The starting design is an antibody Fv modelled against a bacterial RusA family crossover junction endodeoxyribonuclease. It straddles one helix of the target, with VH also reaching a neighbouring strand.

Target: MTSAVWDKRTFLRKILDKDDATVALVFEVPGDPKPYSPAKKGPFGWYDPRSPEKETARWYFRVQYSLPPIRKAVAVGFVFEMPIPKSWSKKKRKAAANGEMPHQTKPDIDNLIKLIADCMKGIVLRDDNQIAKLSPEPVKKYSEKPKTTIWVTEL

Starting design: VH: QVQLVQSGAEVKKPGASVKVSCKASGYDEEDGLLHWVRQAPGQGLEWMGETLPFTDKKTYNEKFKGKATMTRDTSTSTAYMELSSLRSEDTAVYYCTIRNPRPMYLNYWGQGTLVTVSS VL: DIVMTQTPLSLSVTPGQPASISCRSSQSLEDDDFGQMLEWYLQKPGQSPKLLIYKASNRASGVPDRFSGSGSGTGFTLKISRVEAEDVGVYYCFQLKFKPLTFGGGTKLEIK

Backbone model:
Amino acid sequence: MTSAVWDKRTFLRKILDKDDATVALVFEVPGDPKPYSPAKKGPFGWYDPRSPEKETARWYFRVQYSLPPIRKAVAVGFVFEMPIPKSWSKKKRKAAANGEMPHQTKPDIDNLIKLIADCMKGIVLRDDNQIAKLSPEPVKKYSEKPKTTIWVTEL
Amino acid sequence: QVQLVQSGAEVKKPGASVKVSCKASGYDEEDGLLHWVRQAPGQGLEWMGETLPFTDKKTYNEKFKGKATMTRDTSTSTAYMELSSLRSEDTAVYYCTIRNPRPMYLNYWGQGTLVTVSS
Amino acid sequence: DIVMTQTPLSLSVTPGQPASISCRSSQSLEDDDFGQMLEWYLQKPGQSPKLLIYKASNRASGVPDRFSGSGSGTGFTLKISRVEAEDVGVYYCFQLKFKPLTFGGGTKLEIK
Repeated sequence: MTSAVWDKRTFLRKILDKDDATVALVFEVPGDPKPYSPAKKGPFGWYDPRSPEKETARWYFRVQYSLPPIRKAVAVGFVFEMPIPKSWSKKKRKAAANGEMPHQTKPDIDNLIKLIADCMKGIVLRDDNQIAKLSPEPVKKYSEKPKTTIWVTEL
Repeated sequence: QVQLVQSGAEVKKPGASVKVSCKASGYDEEDGLLHWVRQAPGQGLEWMGETLPFTDKKTYNEKFKGKATMTRDTSTSTAYMELSSLRSEDTAVYYCTIRNPRPMYLNYWGQGTLVTVSS
Repeated sequence: DIVMTQTPLSLSVTPGQPASISCRSSQSLEDDDFGQMLEWYLQKPGQSPKLLIYKASNRASGVPDRFSGSGSGTGFTLKISRVEAEDVGVYYCFQLKFKPLTFGGGTKLEIK
């Protein structure tokens, strides 16, 4: 299956057009998507090198979601819009922006999912173990405006 | 270097409406929240609502539901607040402000727009 | 709605002397993820408000170290260790944990 082009509007229409009263919650986290990084040992013990990025992402979830955390199992979809390297030619940059090039470098998509799922814990979800399904399929692609889009649907 | 420039002062009669603009320059503002705050003459600050520039989501202070309508044009980096059915107690300075806890705890305020409602 | 109560309503301070402004919230502003969701602003005469303190105790960029914030839960304090002429204006506390977001009533600082 190819997911060379992913469109937020297309996804939302598919969910809304089903007419089954299922509504996805949609969250957006602006900025370059960042991957999970394991804890590191520092002079004062172990620390999380992604703590600033997690705090920022968690703030964006908090400002978008003011209800108690969801307790039910959920399906979660992800679109990671990655920065286009500025060192690339204008032709290559345009091809990337138009969705003509798959993103096939680091960071790994599973590490991107892991960081964002952790950031939803305690705000949108009670625990990320509630994620029973990754739906729609996660996508990592180039974009001129990097951000992460997340859909959460109660099962 | 970041600036929020608001439209000029307005004088309106009761029952009219007014649309205040707030244009951001000096950075890409999709990362921050945009709030509207009012200050009646000689009074304190009052939060009216917020828009999330990276989504279509908005939250209004219940006091201003039906009075205020917040919109945004991301192509011009301009936010708008329209006040309808103006009354004398709507006389105030209206501020837009952008805030983001990261990357730098952005907190920038427009210069304010005085809306005067007089019969 | 969360009520934010500031005291005093005004104070008049000799330059070089300390000042202290109190803010109480009707509910705890402590958040498990974000700490104390309380800010302090200064509005100088004729100007827009300017952020001084965030998360109750952190100075914003460019704010002199004579300003300090403290407190937790429902009680918060802004201190100015040595008041200068440029500190004149109205100080507001602001809570951002509960919607609608609410300001305190303000504390006017004047120079004797």

Every structure and binding outcome here comes from computational prediction, not from measurement. Numbering is sequential along each chain; binder residues carry VH or VL, and the rest belong to the target.

VH L33, VH P101 and VL F34 gather around W59 on the helix, while VH L52 lies against Q64. Salt bridges flank this patch: VL D31 and VL D33 engage R62, the latter also R58, and VH R102 and VL K55 both pair with E55. Along the strand, VH F54 covers E28 and P30, and VH K57 hydrogen-bonds to the V26 backbone. Each step edits the parent sequence, meaning the best design so far.

The first step, VH K57R, leaves predicted affinity about the same. Arginine keeps the lysine's bond to the V26 backbone and adds one to Q64. An extra hydrogen bond need not pay, perhaps because both partners must give up water to form it. The lysine stays.

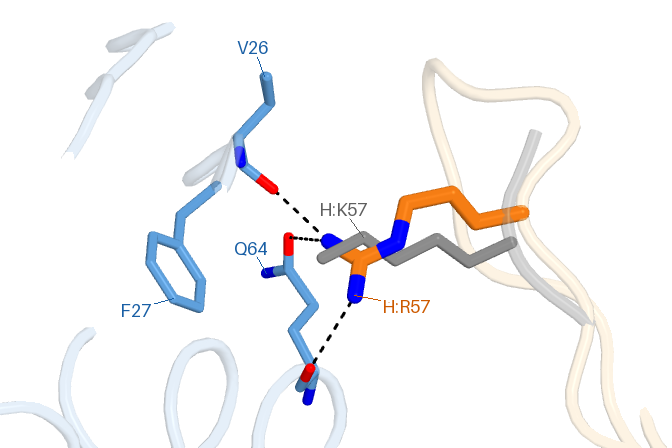
VH K57R beside target V26, F27 and Q64, with the old side chain gray, the new one orange and target residues blue. In every panel, a dashed line is a polar contact in that particular model; the text counts only contacts that most of the models share.

With VH L52R + P101Y, predicted affinity falls sharply. The leucine rested against Q64 and the proline against W59, but the variant cannot be placed reliably. A new charge or a bulky ring could each disturb the fit against the helix, and this step does not separate them. Neither is kept.

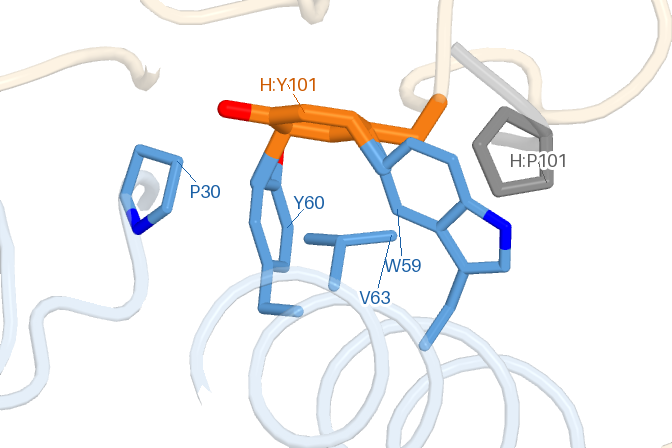
VH P101Y with target P30, W59, Y60 and V63.

VL L96P + K97L is expected to enhance affinity. Neither original residue has a steady target contact; the proline has none either, and the new leucine only grazes W59 and R62. Elsewhere, however, VH M104 now meets W59 and VL F34 reaches E55. The pair may act by reshaping the loop or by removing a positive charge near R62. Both edits enter the parent sequence.

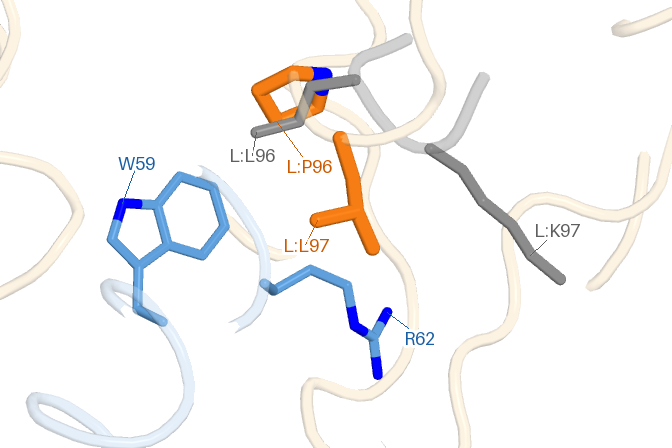
VL L96P + K97L near target W59 and R62.

Next comes VH L33M + VH L52N + VL F34M, and predicted affinity drops steeply. In the parent sequence, the two leucines cover W59, V63 and Q64 between them, and the phenylalanine lies across E55, R58 and W59. No dependable pose emerges afterwards. Two flexible methionines and a polar asparagine plausibly loosen this cover, though no single edit can be blamed. All are discarded.

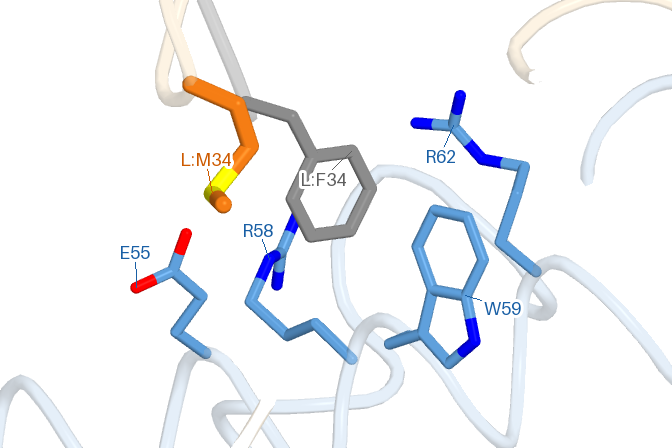
VL F34M, laid onto the earlier pose, with target E55, R58, W59 and R62.

VL F34Q + L97I is expected to reduce affinity greatly. Glutamine only brushes the stretch of helix that the ring covered, and isoleucine loses the leucine's faint contacts. The salt bridge from VL D33 to R62 also disappears. Lost nonpolar surface is a likely cause, and the parent sequence stands.

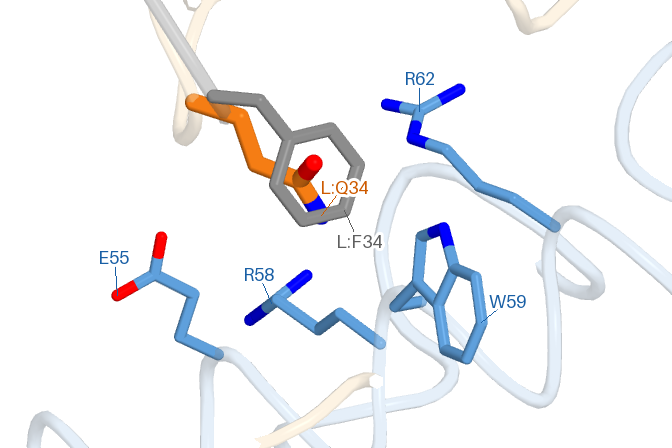
VL F34Q facing target E55, R58, W59 and R62.

VH L33K, on its own, brings a large fall in predicted affinity. Leucine sits against W59 and V63, whereas the lysine variant has no trustworthy placement. The natural inference is that this hydrophobic patch offers a charged amine nothing in exchange for its water. Leucine is retained.

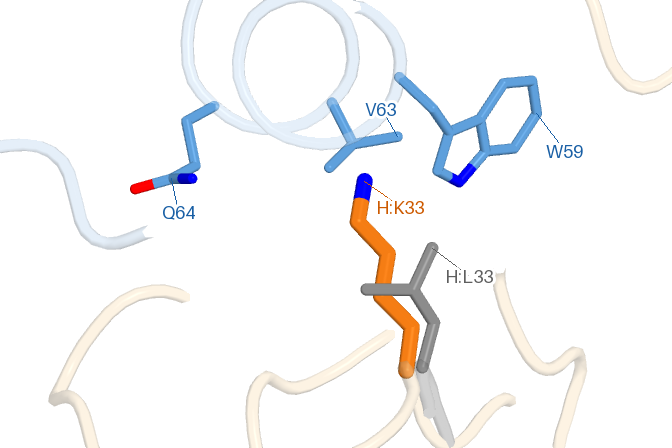
VH L33K, laid onto the earlier pose, with target W59, V63 and Q64.

With VH P101I, predicted affinity rises. In the current parent sequence the proline contacts only Y60; isoleucine spans both W59 and Y60. VH E30 gains contact with P30 and a backbone hydrogen bond to Y60, and VH T55 meets E28, although VH L33 leaves W59 and VH K57 loses a bond to Q64. A branched aliphatic side chain seems to suit the two aromatic rings, and the edit is carried forward.

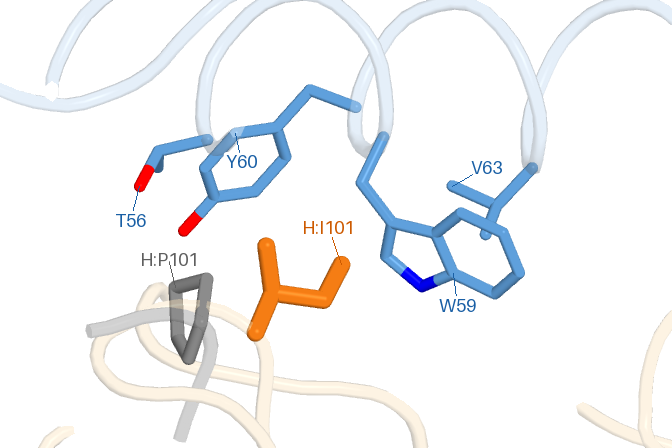
VH P101I among target T56, W59, Y60 and V63.

VH K57R returns on this new background, where it is expected to reduce affinity. As before, arginine preserves the V26 backbone bond and adds one to Q64, so the contacts do not explain the loss. The same edit can evidently fare differently as its surroundings change. It is not adopted.

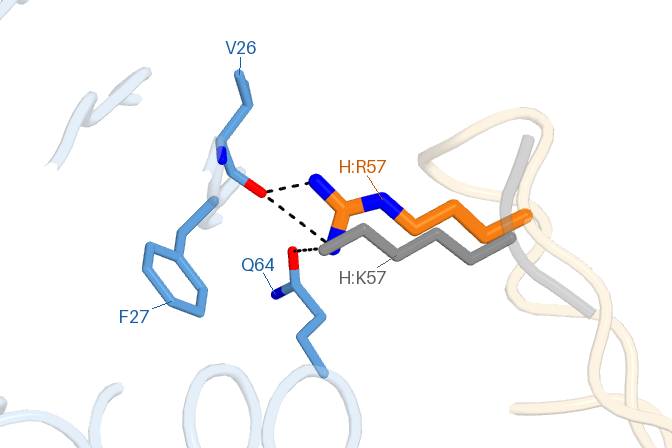
VH K57R with target V26, F27 and Q64.

After VH F54Y + K57G, predicted affinity falls a long way. The phenylalanine lay among E28, P30, Y60 and Q64. In a shifted pose, tyrosine instead meets K145 and forms a backbone hydrogen bond with K147, while glycine gives up the bond to V26. VH L52 also loses V63, and VH E30 loses a salt bridge to K145. Together the edits appear to release the loop from the strand, and both are dropped.

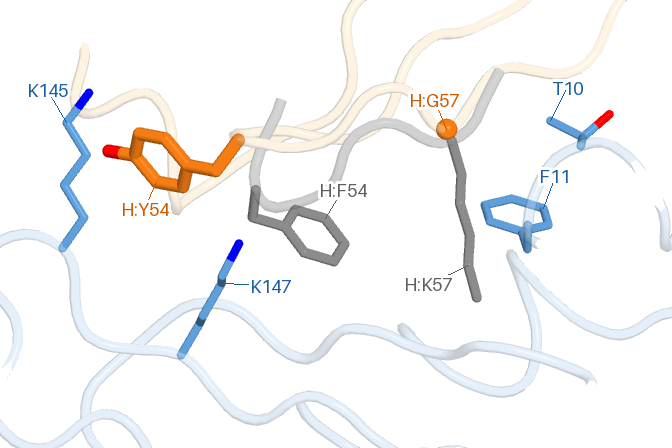
VH F54Y + K57G, with the old binder laid onto the new pose, near target T10, F11, K145 and K147.

VH K57R + VH R102K + VL F98Y lowers predicted affinity. VH R57 still bonds to V26. VH K102 keeps contact with T56 but loses the arginine's packing and backbone hydrogen bond at P30, and VL position 98 makes no steady contact with either ring. Losing P30 may matter, but VH K57R alone is already unfavorable here. The parent sequence is unchanged.

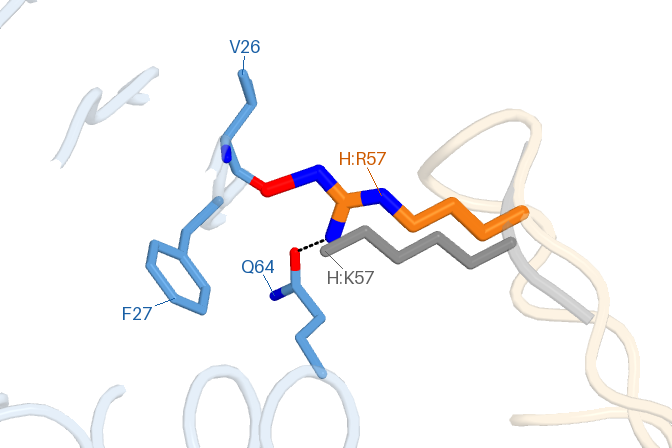
VH K57R alongside target V26, F27 and Q64.

VH T55S + VH K57E + VL D33E is expected to reduce affinity severely. The original residues respectively touch E28, bond to V26 and bridge to R58 and R62; the variant's pose is too uncertain to read. Glutamate cannot donate lysine's hydrogen bond and may be repelled by E28, which makes it a suspect, though an unproven one. None is kept.

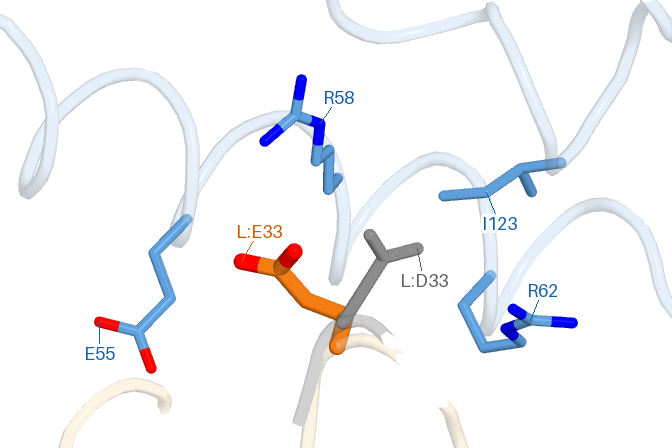
VL D33E with target E55, R58, R62 and I123.

For VH E50Y + M104I, predicted affinity falls heavily. Where glutamate scarcely reached V63, tyrosine rests on it and bonds to its backbone. But isoleucine loses the methionine's contact with W59, VH R102 lets go of P30, and VL K99 trades its bond to V63 for bonds to R62 and S66. The gains apparently fail to cover the losses, so the pair is set aside.

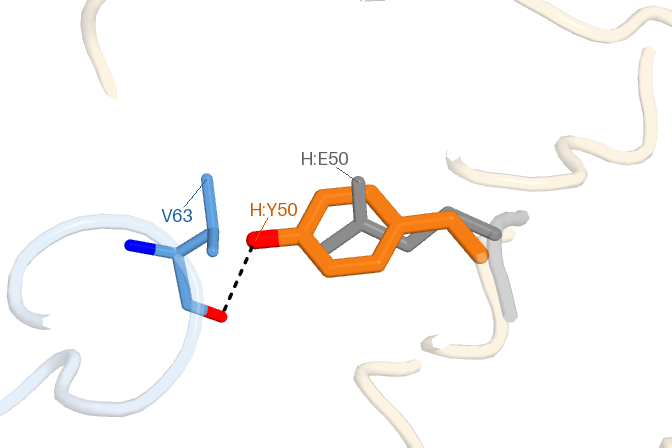
VH E50Y next to target V63.

VL D33I + F34L + K99R is expected to enhance affinity. Isoleucine exchanges the aspartate's salt bridges for packing against K54, E55, R58 and C119. Leucine retains the ring's contacts except R62, and arginine leans on V63 where lysine bonded to its backbone. The pose shifts, bringing VH R99 onto W59 and drawing VH E30 away from P30 and Y60. Nonpolar packing may be worth more here than exposed salt bridges, but the credit belongs to the edits jointly, and all three join the parent sequence.

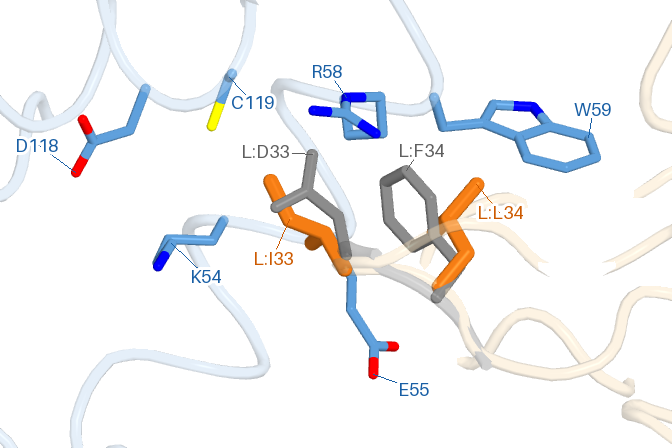
VL D33I + F34L, with the old binder laid onto the new pose, beside target K54, E55, R58, W59, D118 and C119.

VH R102K makes no appreciable difference to predicted affinity. Arginine's hydrogen bond to T56 becomes a simple packing contact, and VH T55 regains E28. That bond seems dispensable in this pose, but with nothing gained overall, arginine remains.

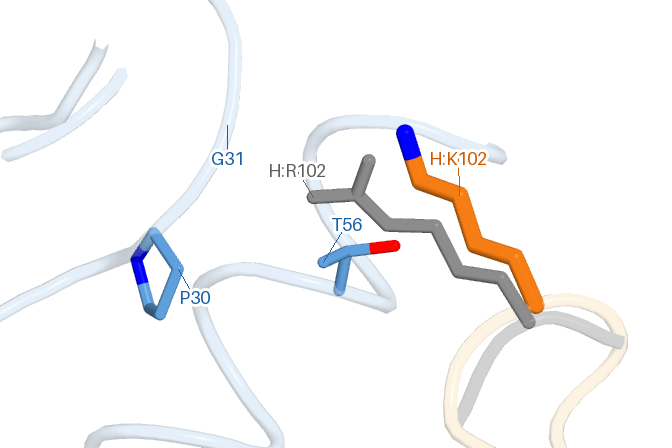
VH R102K near target P30, G31 and T56.

The best design therefore carries VH P101I and VL D33I + F34L + L96P + K97L + K99R. Its predicted affinity is far above that of the start, and its interface is modelled with confidence.

Final design: VH: QVQLVQSGAEVKKPGASVKVSCKASGYDEEDGLLHWVRQAPGQGLEWMGETLPFTDKKTYNEKFKGKATMTRDTSTSTAYMELSSLRSEDTAVYYCTIRNIRPMYLNYWGQGTLVTVSS VL: DIVMTQTPLSLSVTPGQPASISCRSSQSLEDDILGQMLEWYLQKPGQSPKLLIYKASNRASGVPDRFSGSGSGTGFTLKISRVEAEDVGVYYCFQPLFRPLTFGGGTKLEIK

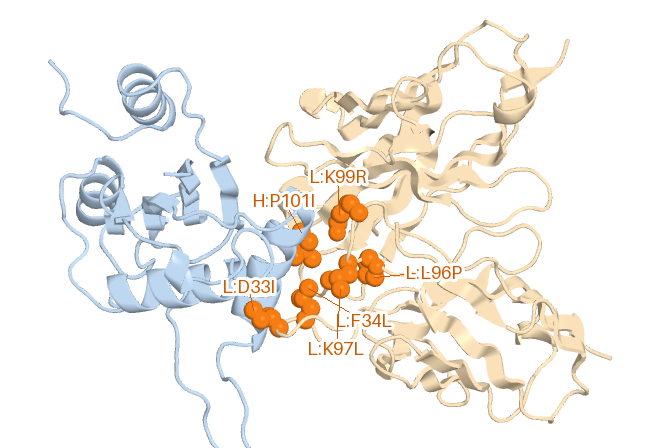
The whole final complex, with the target pale blue, the binder pale orange and side chains that differ from the start as orange spheres.

Against this target, the predictions favor a largely nonpolar cover over W59, Y60 and V63, supplied by VH L33, VH L52, VH I101, VH M104 and VL L34. Single edits support isoleucine over proline at VH 101 and leucine over lysine at VH 33. The case for VL P96 with VL L97, and for VL I33 with VL L34 and VL R99, rests on combined edits. At the strand, they favor keeping the ring of VH F54 on E28 and P30, and the lysine at VH 57 on the V26 backbone. Complementary charges remain at the rim, with VL D31 and VL D32 facing the target's arginines and VL K55 facing E55, while VH 102 accepts arginine or lysine in the final pose.

The predictions argue against a charge in the hydrophobic patch and, less directly, against polar replacements at VH 52 or VL 34 and glycine or glutamate at VH 57. They also give no reason to choose an edit merely because it adds a hydrogen bond.